# Tuning a nanobody against a molybdopterin-binding domain

The starting design is a 116-residue nanobody that sits with its CDR3 loop against the target, an oxidoreductase molybdopterin-binding domain-containing protein from Spirochaetales. All structures and binding changes here are computational predictions, not observations.

Target sequence: MWILLGLLLILSPVLAEEQQFEYLQEFEGLHITGKPFDFDMKTYRLTVTGKVDNPLSLTFDEVKALPSVKKNLTLNCPGFFTDIGTWTGVPVKVLLEKAKIRPDAKIVIFSVPDDSYRTRFPIPEATKEDMLIAYEFNGKQFHRVHGFPLRLVAGGHEGSDWVKWLQKIVVE

Starting nanobody: QLQLVESGGGLVQAGGSMRLSCAASGSISNEPMGWHRQAPGKQRELVAAIFDKKTYYDDSVKGRFTISRDNTKNTVYLQMNSLKVEDTAVYYCARLSEYGPKVDYWGQGTQVTVSS

This is the structural model for those sequences.
């Protein structure tokens, strides 16, 4: 009686982690894009600066304590993918009103910590109801590969505008 | 300005193989690169992508197509095996944006026709 011993492939924790978080793979309802930033959450602050009378420097908990909304929105990356789900976050308008943007402000810029990635919107566009600073997707805090702690949700705009790992908002 | 030039397309019988090449006019090291295809009457869609040593494949080509690159030649390849009639399309080389998927530069495209 022959017993065929199958070769058991055991992936190392590092290799399994790398494969799970590969570029453009789906994980927890979102496709993985970009390279994550790692934040020390004790020192993390979301800043709103520039043409504002009340500059902001908010902890993650302070952001989550602001008035929030839940929106079912489509993350559309033409030619690549579409991700659909419910985002929880603070309307950009709420943040800009809290910061008391000046009457001559024209543009809002959203950036990662080192400014290596950023997007800009005219103020009227940035204050639309589907423009959120999000911290949850489908009722859960999203993984670091999807932009933890905060990401821009720019409803109606291509997914490349939805800046992940958001730290800076500059009004010009 | 980066230029991308595809080659290697043409006519092939179903079950056959073909290799596409994409020569870049500048360095593509550390840049996400991809192959898109556009079949008649359809949107241009991502087929495969490579970023560093990580790869992505559309489910319709997984196990049949292999993306690779040679950074010393600034060239990206698409090896296509077990070709099917539904693989018939114009294939475009592309340089992708790292942070949010979009195409920064397109090639001119090369036709691949798979006959039964």
């Amino acid at each position: 009686m022959w017993i065929l011993l199958g070769l058991l492939l055991i992936l190392s924790p590092v290799l399994a982690e790398e494969q799970q978080f590969e570029y453009l793979q789906e994980f927890e309802g979102l496709h993985i894009t970009g390279k994550p930033f790692d934040f020390d959450m004790k020192t993390y602050r979301l800043t709103v600066t520039g043409k504002v009378d009340n500059p902001l420097s908010l902890t993650f908990d302070e952001v989550k304590a602001l008035p929030s909304v839940k929106k079912n929105l489509t993350l559309n990356c033409p030619g690549f993918f579409t991700d659909i789900g419910t985002w929880t976050g603070v309307p950009v308008k709420v943040l800009l009103e809290k910061a008391k943007i000046r009457p001559d402000a024209k543009i809002v810029i959203f950036s990662v910590p080192d400014d290596s990635y950023r997007t800009r919107f005219p103020i009227p566009e940035a204050t639309k109801e589907d423009m959120l600073i999000a911290y949850e997707f489908n009722g859960k805090q999203f993984h670091r590969v999807h932009g933890f702690p905060l990401r821009l949700v720019a409803g109606g705009h291509e997914g490349s505008d939805w800046v992940k790992w958001l730290q800076k908002i500059v009004v010009e | 300005q980066l230029q991308l030039v595809e080659s290697g397309g043409g006519l092939v019988q179903a079950g056959g193989s073909m290799r596409l090449s994409c020569a870049a006019s500048g360095s593509i090291s550390n840049e996400p690169m991809g192959w898109h295809r556009q079949a008649p009457g359809k949107q241009r869609e991502l087929v495969a992508a490579i970023f560093d040593k990580k790869t992505y494949y559309d489910d319709s080509v997984k196990g049949r197509f292999t993306i690779s690159r040679d950074n010393t030649k600034n060239t990206v390849y698409l090896q296509m095996n077990s070709l099917k009639v539904e693989d018939t399309a114009v294939y475009y080389c592309a340089r992708l944006s790292e942070y949010g998927p979009k195409v920064d530069y397109w090639g001119q495209g090369t036709q691949v026709t798979v006959s039964s």

Numbering runs sequentially along each chain, without an antibody scheme. In CDR3, Glu98 and Tyr99 form backbone hydrogen bonds to target Gly34 and Thr33, respectively, while Pro101 nestles against target Thr33, Cys77, Phe80 and Phe81. Binder His36, Leu46, Leu96 and Val103 also gather around Phe80, and CDR1 and CDR2 meet target Tyr23. Each variant is made from, and compared with, the best design so far, called the reference.

## Y56N+E98S+P101L

What does Y56N+E98S+P101L do to predicted affinity? It lowers it sharply. The substitutions remove a ring from target Leu24, shorten the residue beside target Lys35 and replace the rigid proline against target Phe80. No reliable pose emerges to show which matters most.

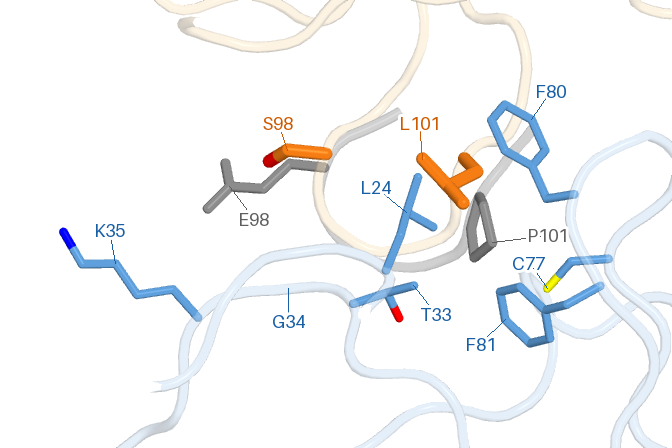
P101L and E98S near target Thr33, Lys35 and Phe80, with old side chains gray, new ones orange and target residues blue. Dashes in these pictures mark polar contacts in a single prediction; a bond that most other predictions lack is treated as absent in the text.

## P32V+T55I+Y56I

Relative to the reference, is P32V+T55I+Y56I a tighter or a looser binder? Far looser, the model predicts. The original residues lie along target Glu22 to Gln25, with binder Pro32 against Tyr23 and binder Tyr56 against Leu24. Their branched, aliphatic replacements cannot be placed with confidence.

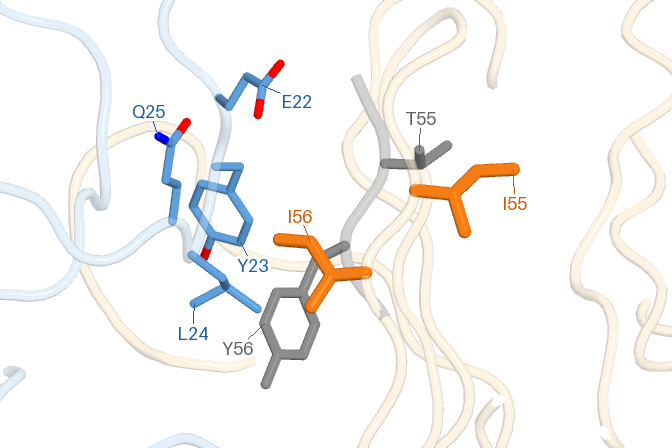
Y56I and T55I beside target Glu22, Tyr23, Leu24 and Gln25.

## L96M+Y99N

Does binding get worse or better with L96M+Y99N? Worse, by prediction. Met96 still meets target Phe80, but Asn99 keeps only target Tyr117, losing Trp165 and the hydrogen bond to Thr33. The pose shifts, and binder Glu98 loses its bond to target Gly34. Asparagine may be too short to span this aromatic patch.

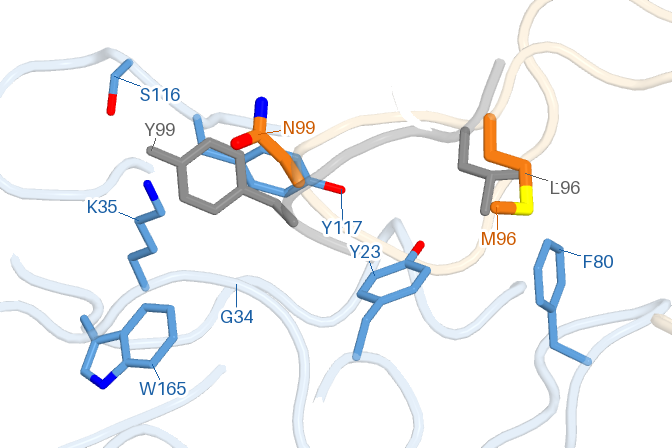
Y99N and L96M with target Phe80, Tyr117 and Trp165.

## P32F+E98D

What does P32F+E98D do to computed affinity? It reduces it. A bulky ring replaces the proline against target Tyr23, and a shorter acid replaces the glutamate beside target Gly34 and Lys35. The resulting pose is too uncertain to explain the loss.

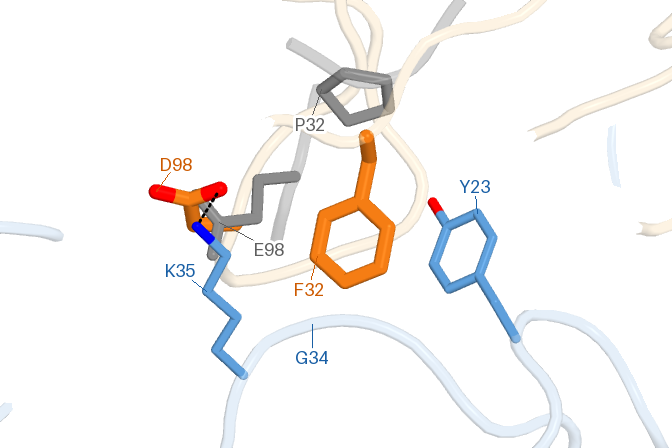
E98D and P32F with target Tyr23, Gly34 and Lys35.

## L96I+E98Y+G100M

Is L96I+E98Y+G100M tighter or looser than the reference? It is predicted to be tighter, and becomes the new reference. Where Gly100 only grazes the surface, Met100 reaches target Leu75, Cys77, Gly159, Ser160 and Lys164. Tyr98 preserves the backbone bond to target Gly34 and adds contact with target Tyr23, while Ile96 stays on target Phe80.

Elsewhere, binder His36 gains a hydrogen bond to the backbone of target Gly79. The flexible methionine and the new ring plausibly help by burying more surface, though their contributions are not separated here.

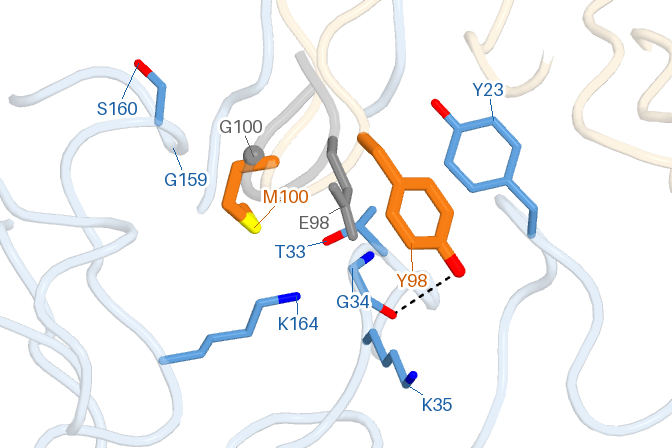
G100M and E98Y with target Tyr23, Gly34, Gly159, Ser160 and Lys164.

## P32I+Y98E+Y99Q+V103A

Is binding worse or better with P32I+Y98E+Y99Q+V103A? The model expects worse. Ile32 maintains contact with target Tyr23, but Glu98 keeps only its backbone bond to target Gly34. Gln99 gives up target Val112 and Lys164, and Ala103 scarcely reaches target Phe80. Thinner packing seems to outweigh a new salt bridge between binder Lys102 and target Glu158.

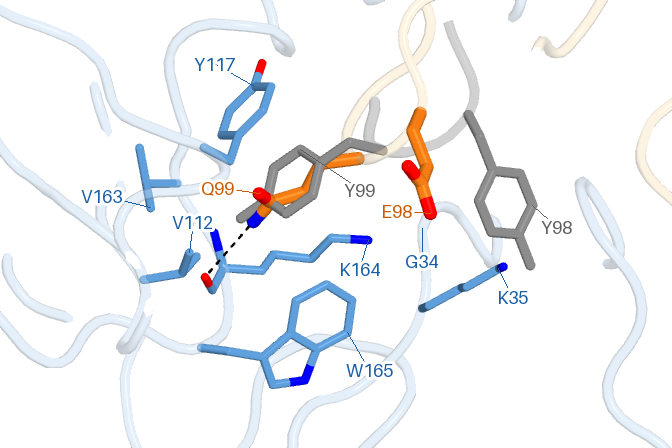
Y99Q and Y98E with target Gly34, Val112, Tyr117 and Trp165.

## N30D+F51K

What does N30D+F51K do to predicted affinity? It raises it, and both substitutions join the reference. Lys51 rests against target Tyr23, which Phe51 only skims in the preceding reference; lysine's long, positively charged side chain can suit an aromatic neighbor. Binder position 30 makes no lasting contact before or after, so any effect there is unexplained.

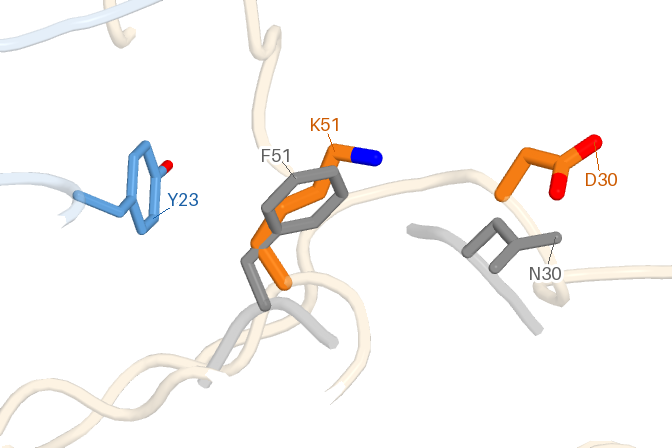
F51K and N30D with target Tyr23.

## I96M+Y98L+K102G

Does I96M+Y98L+K102G bind more tightly or more loosely than the reference? Much more loosely, in the model. It alters the contact with target Phe80, removes the ring beside target Tyr23 and strips away the side chain on target Ser160. Glycine may also slacken CDR3, but there is no trustworthy pose to check.

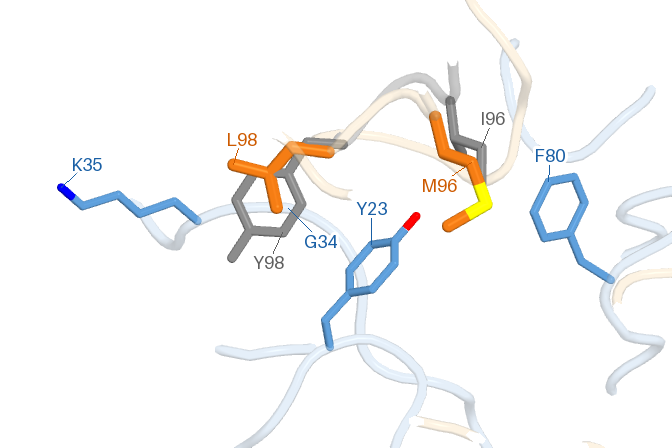
Y98L and I96M with target Tyr23, Gly34, Lys35 and Phe80.

## Y98A+V103I

Does binding worsen or improve with Y98A+V103I? It is predicted to worsen greatly. Ile103 touches target Phe80 as valine does, but Ala98 loses target Tyr23, Lys35 and the bond to Gly34. Binder Tyr99 picks up a Gly34 bond while its backbone releases target Thr33 and Lys164. The missing ring is the likelier cause, although it is not tested alone.

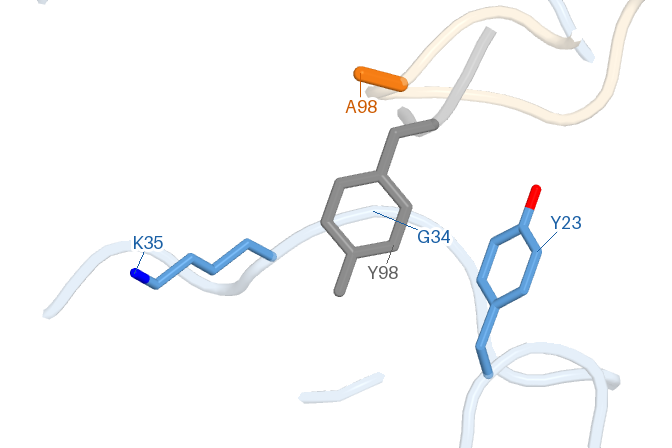
Y98A beside target Tyr23, Gly34 and Lys35.

## Y56R+I96P+Y99F+V103I

What does Y56R+I96P+Y99F+V103I do to modelled affinity? It cuts it steeply, leaving no dependable pose. Arginine brings charge to the position beside target Leu24, and proline constrains the backbone near target Phe80. Phenylalanine lacks the hydroxyl with which binder Tyr99 bonds to the backbone of target Lys164. Any of these could contribute.

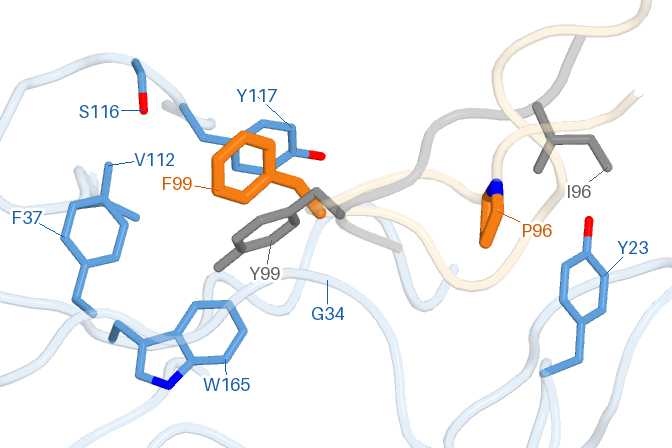
Y99F and I96P with target Val112, Tyr117 and Trp165.

## I96S+Y99L

Against the reference, is I96S+Y99L tighter or looser? Far looser, as computed. Small, polar serine replaces a hydrophobic partner of target Phe80, and leucine replaces the ring lying against target Val112, Tyr117 and Trp165. Both patches may suffer, though the new arrangement is unresolved.

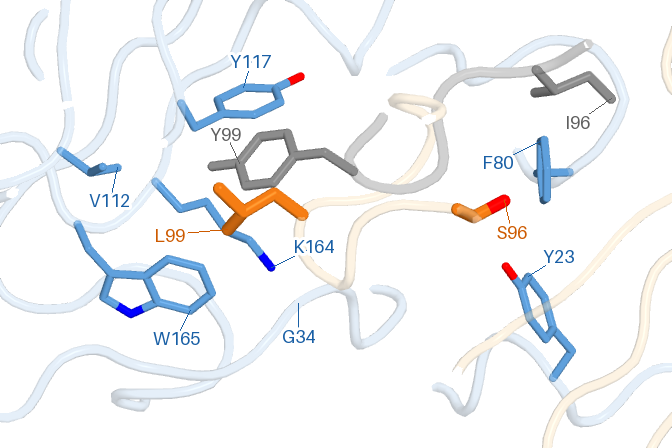
Y99L and I96S with target Phe80, Val112, Tyr117 and Trp165.

## S97Y+Y98W

Does S97Y+Y98W make binding worse or better? Worse, the prediction says. Tyr97 brushes target Tyr23 from a previously unengaged position. Trp98 touches and hydrogen-bonds to that same residue but leaves target Gly34 and Lys35. Binder Pro32 and Lys51 both lose Tyr23, suggesting that the larger rings crowd out existing partners.

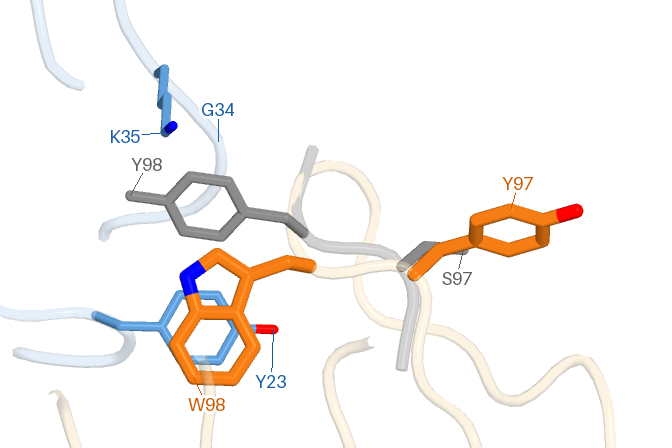
Y98W and S97Y with target Tyr23, Gly34 and Lys35.

## A49F+K54G+P101L

What does A49F+K54G+P101L do to expected affinity? It lowers it greatly. Phe49 presses more fully on target Tyr23 and Leu24, Leu101 adds Leu24 to the proline's contacts, and Gly54 drops a faint contact with target Glu22. However, binder Pro32 and Lys51 lose Tyr23, and binder Tyr98 loses its bond to target Gly34. The added bulk appears to disturb the surrounding fit.

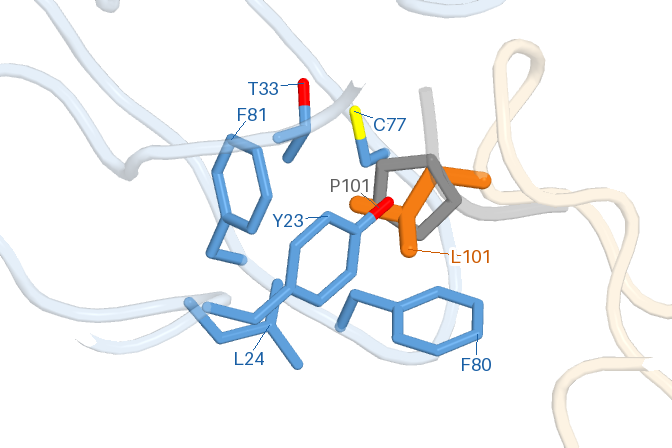
P101L among target Leu24, Thr33, Cys77, Phe80 and Phe81.

## P32V+K54L+S97R+Y99Q

Is P32V+K54L+S97R+Y99Q a tighter or a looser binder than the reference? Tighter, by prediction, so all four substitutions carry forward. Unlike serine, Arg97 reaches target Tyr117, whose ring may favor its flat, charged end. Gln99 makes fewer contacts than tyrosine but retains target Tyr117, Lys164, Trp165 and the backbone bond to Thr33. Val32 stays on target Tyr23, and Leu54 has no stable partner.

Binder Lys102 gains a salt bridge to target Glu158, while binder Leu46 loses its bond to target Gly79 and binder Lys51 leaves Tyr23. P32V and Y99Q also occur in losing variants, so their value may depend on their neighbors.

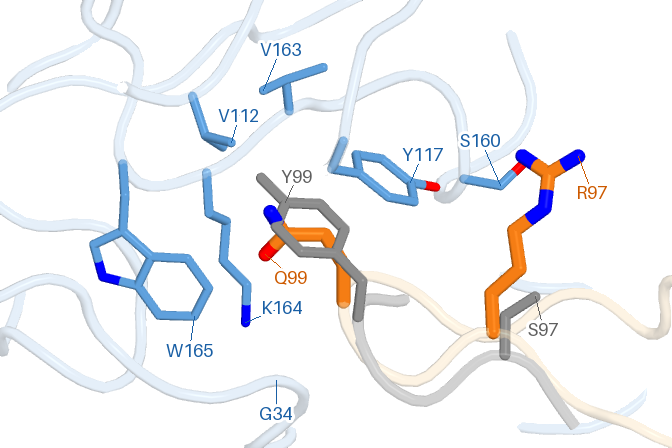
Y99Q and S97R with target Tyr117, Lys164 and Trp165.

## I96D+R97L+Y98F+K102L

Does binding get worse or better with I96D+R97L+Y98F+K102L? Much worse, according to the model, which finds no convincing pose. Aspartate puts charge where isoleucine meets target Phe80, the leucines replace the partners of target Tyr117 and Glu158, and binder position 98 loses its hydroxyl. Mismatched charge is one plausible cause.

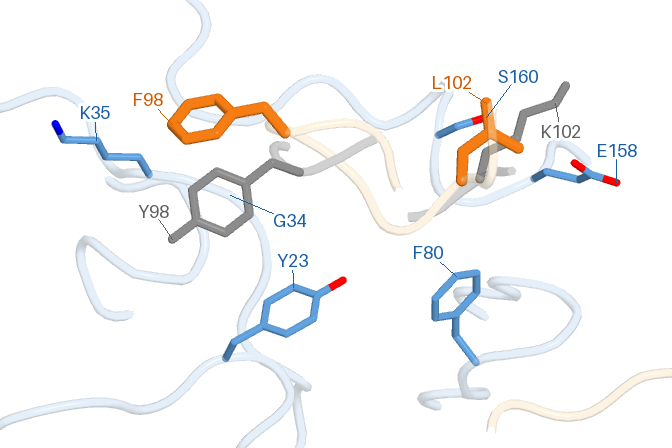
Y98F and K102L with target Tyr23, Gly34, Glu158 and Ser160.

## I96K+Y98F+P101M+V103L

What does I96K+Y98F+P101M+V103L do to predicted affinity? It lowers it sharply. Three binder residues around target Phe80 change together, one gaining a charge, and the ring beside target Tyr23 loses its hydroxyl. The hydrophobic cluster may no longer fit, but the geometry remains uncertain.

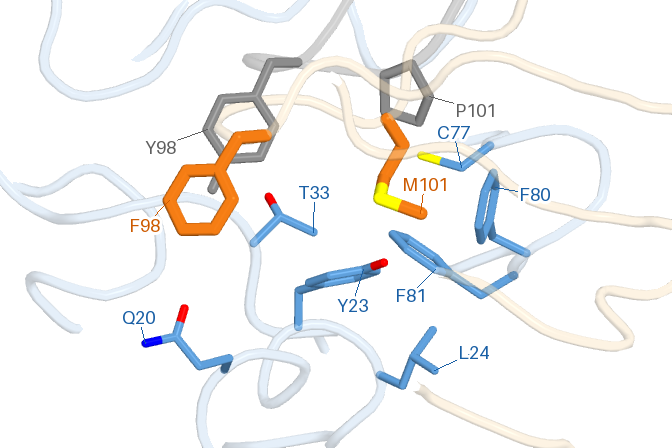
P101M and Y98F with target Tyr23, Thr33, Cys77 and Phe80.

## E31Y+T55A+Y98E+V103A

Relative to the reference, is E31Y+T55A+Y98E+V103A tighter or looser? Looser, as modelled. Binder positions 31 and 55 make no persistent contact either way. Glu98 keeps the bond to target Gly34 but loses Tyr23 and Lys35, and Ala103 nearly lets go of target Phe80. Regained hydrogen bonds to target Gly79 apparently fail to compensate.

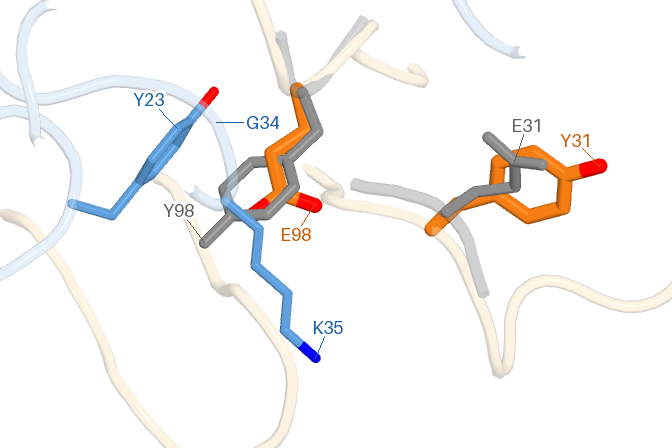
Y98E and E31Y with target Tyr23, Gly34 and Lys35.

## Y98P+M100P

Is binding worse or better with Y98P+M100P? It is expected to be far worse. Pro98 loses the bond to target Gly34, and Pro100 loses target Leu75, Gly159 and Lys164. The nanobody shifts, taking its Arg97 and Gln99 off target Tyr117. Proline restricts the backbone and lacks an amide hydrogen, which probably suits this hydrogen-bonded stretch poorly.

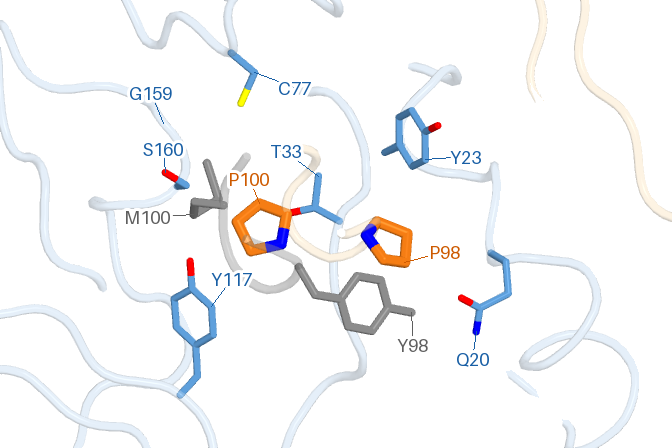
M100P and Y98P with target Tyr23, Thr33, Tyr117 and Ser160.

## The resulting design

The best design carries N30D+P32V+F51K+K54L+L96I+S97R+E98Y+Y99Q+G100M. It is predicted to bind far better than the start, with a confidently modelled interface.

Final sequence: QLQLVESGGGLVQAGGSMRLSCAASGSISDEVMGWHRQAPGKQRELVAAIKDKLTYYDDSVKGRFTISRDNTKNTVYLQMNSLKVEDTAVYYCARIRYQMPKVDYWGQGTQVTVSS

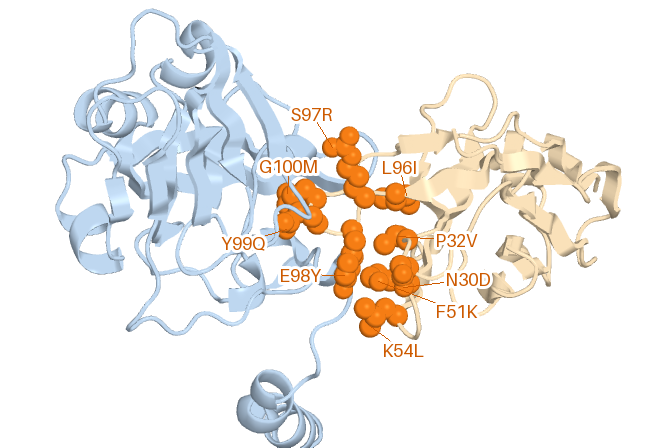
The whole final complex, with the target pale blue, the binder pale orange and side chains that differ from the start as orange spheres.

## What this target wants from a binder

The predictions favor an interface carried by CDR3, although substitutions always come in groups, so single-position preferences are inferences. Target Phe80 appears to want a close hydrophobic surround: binder Ile96, Pro101 and Val103, supported by framework His36 and Leu46.

Tyrosine is favored at binder position 98, where it meets target Tyr23 while bonding through its backbone to Gly34. Position 99 accommodates tyrosine or glutamine, both of which reach target Tyr117 and Trp165 and keep the bond to Thr33. The predictions also favor a long, flexible Met100 toward target Leu75, and positive Arg97 and Lys102 toward target Tyr117 and Glu158. Outside CDR3, every reference has a compact residue at binder position 32 and tyrosine at 56.

The predictions argue against polar or charged residues at binder position 96, alanine at 103, replacing Tyr98 or Pro101, adding prolines to CDR3, and crowding target Tyr23 with further large rings.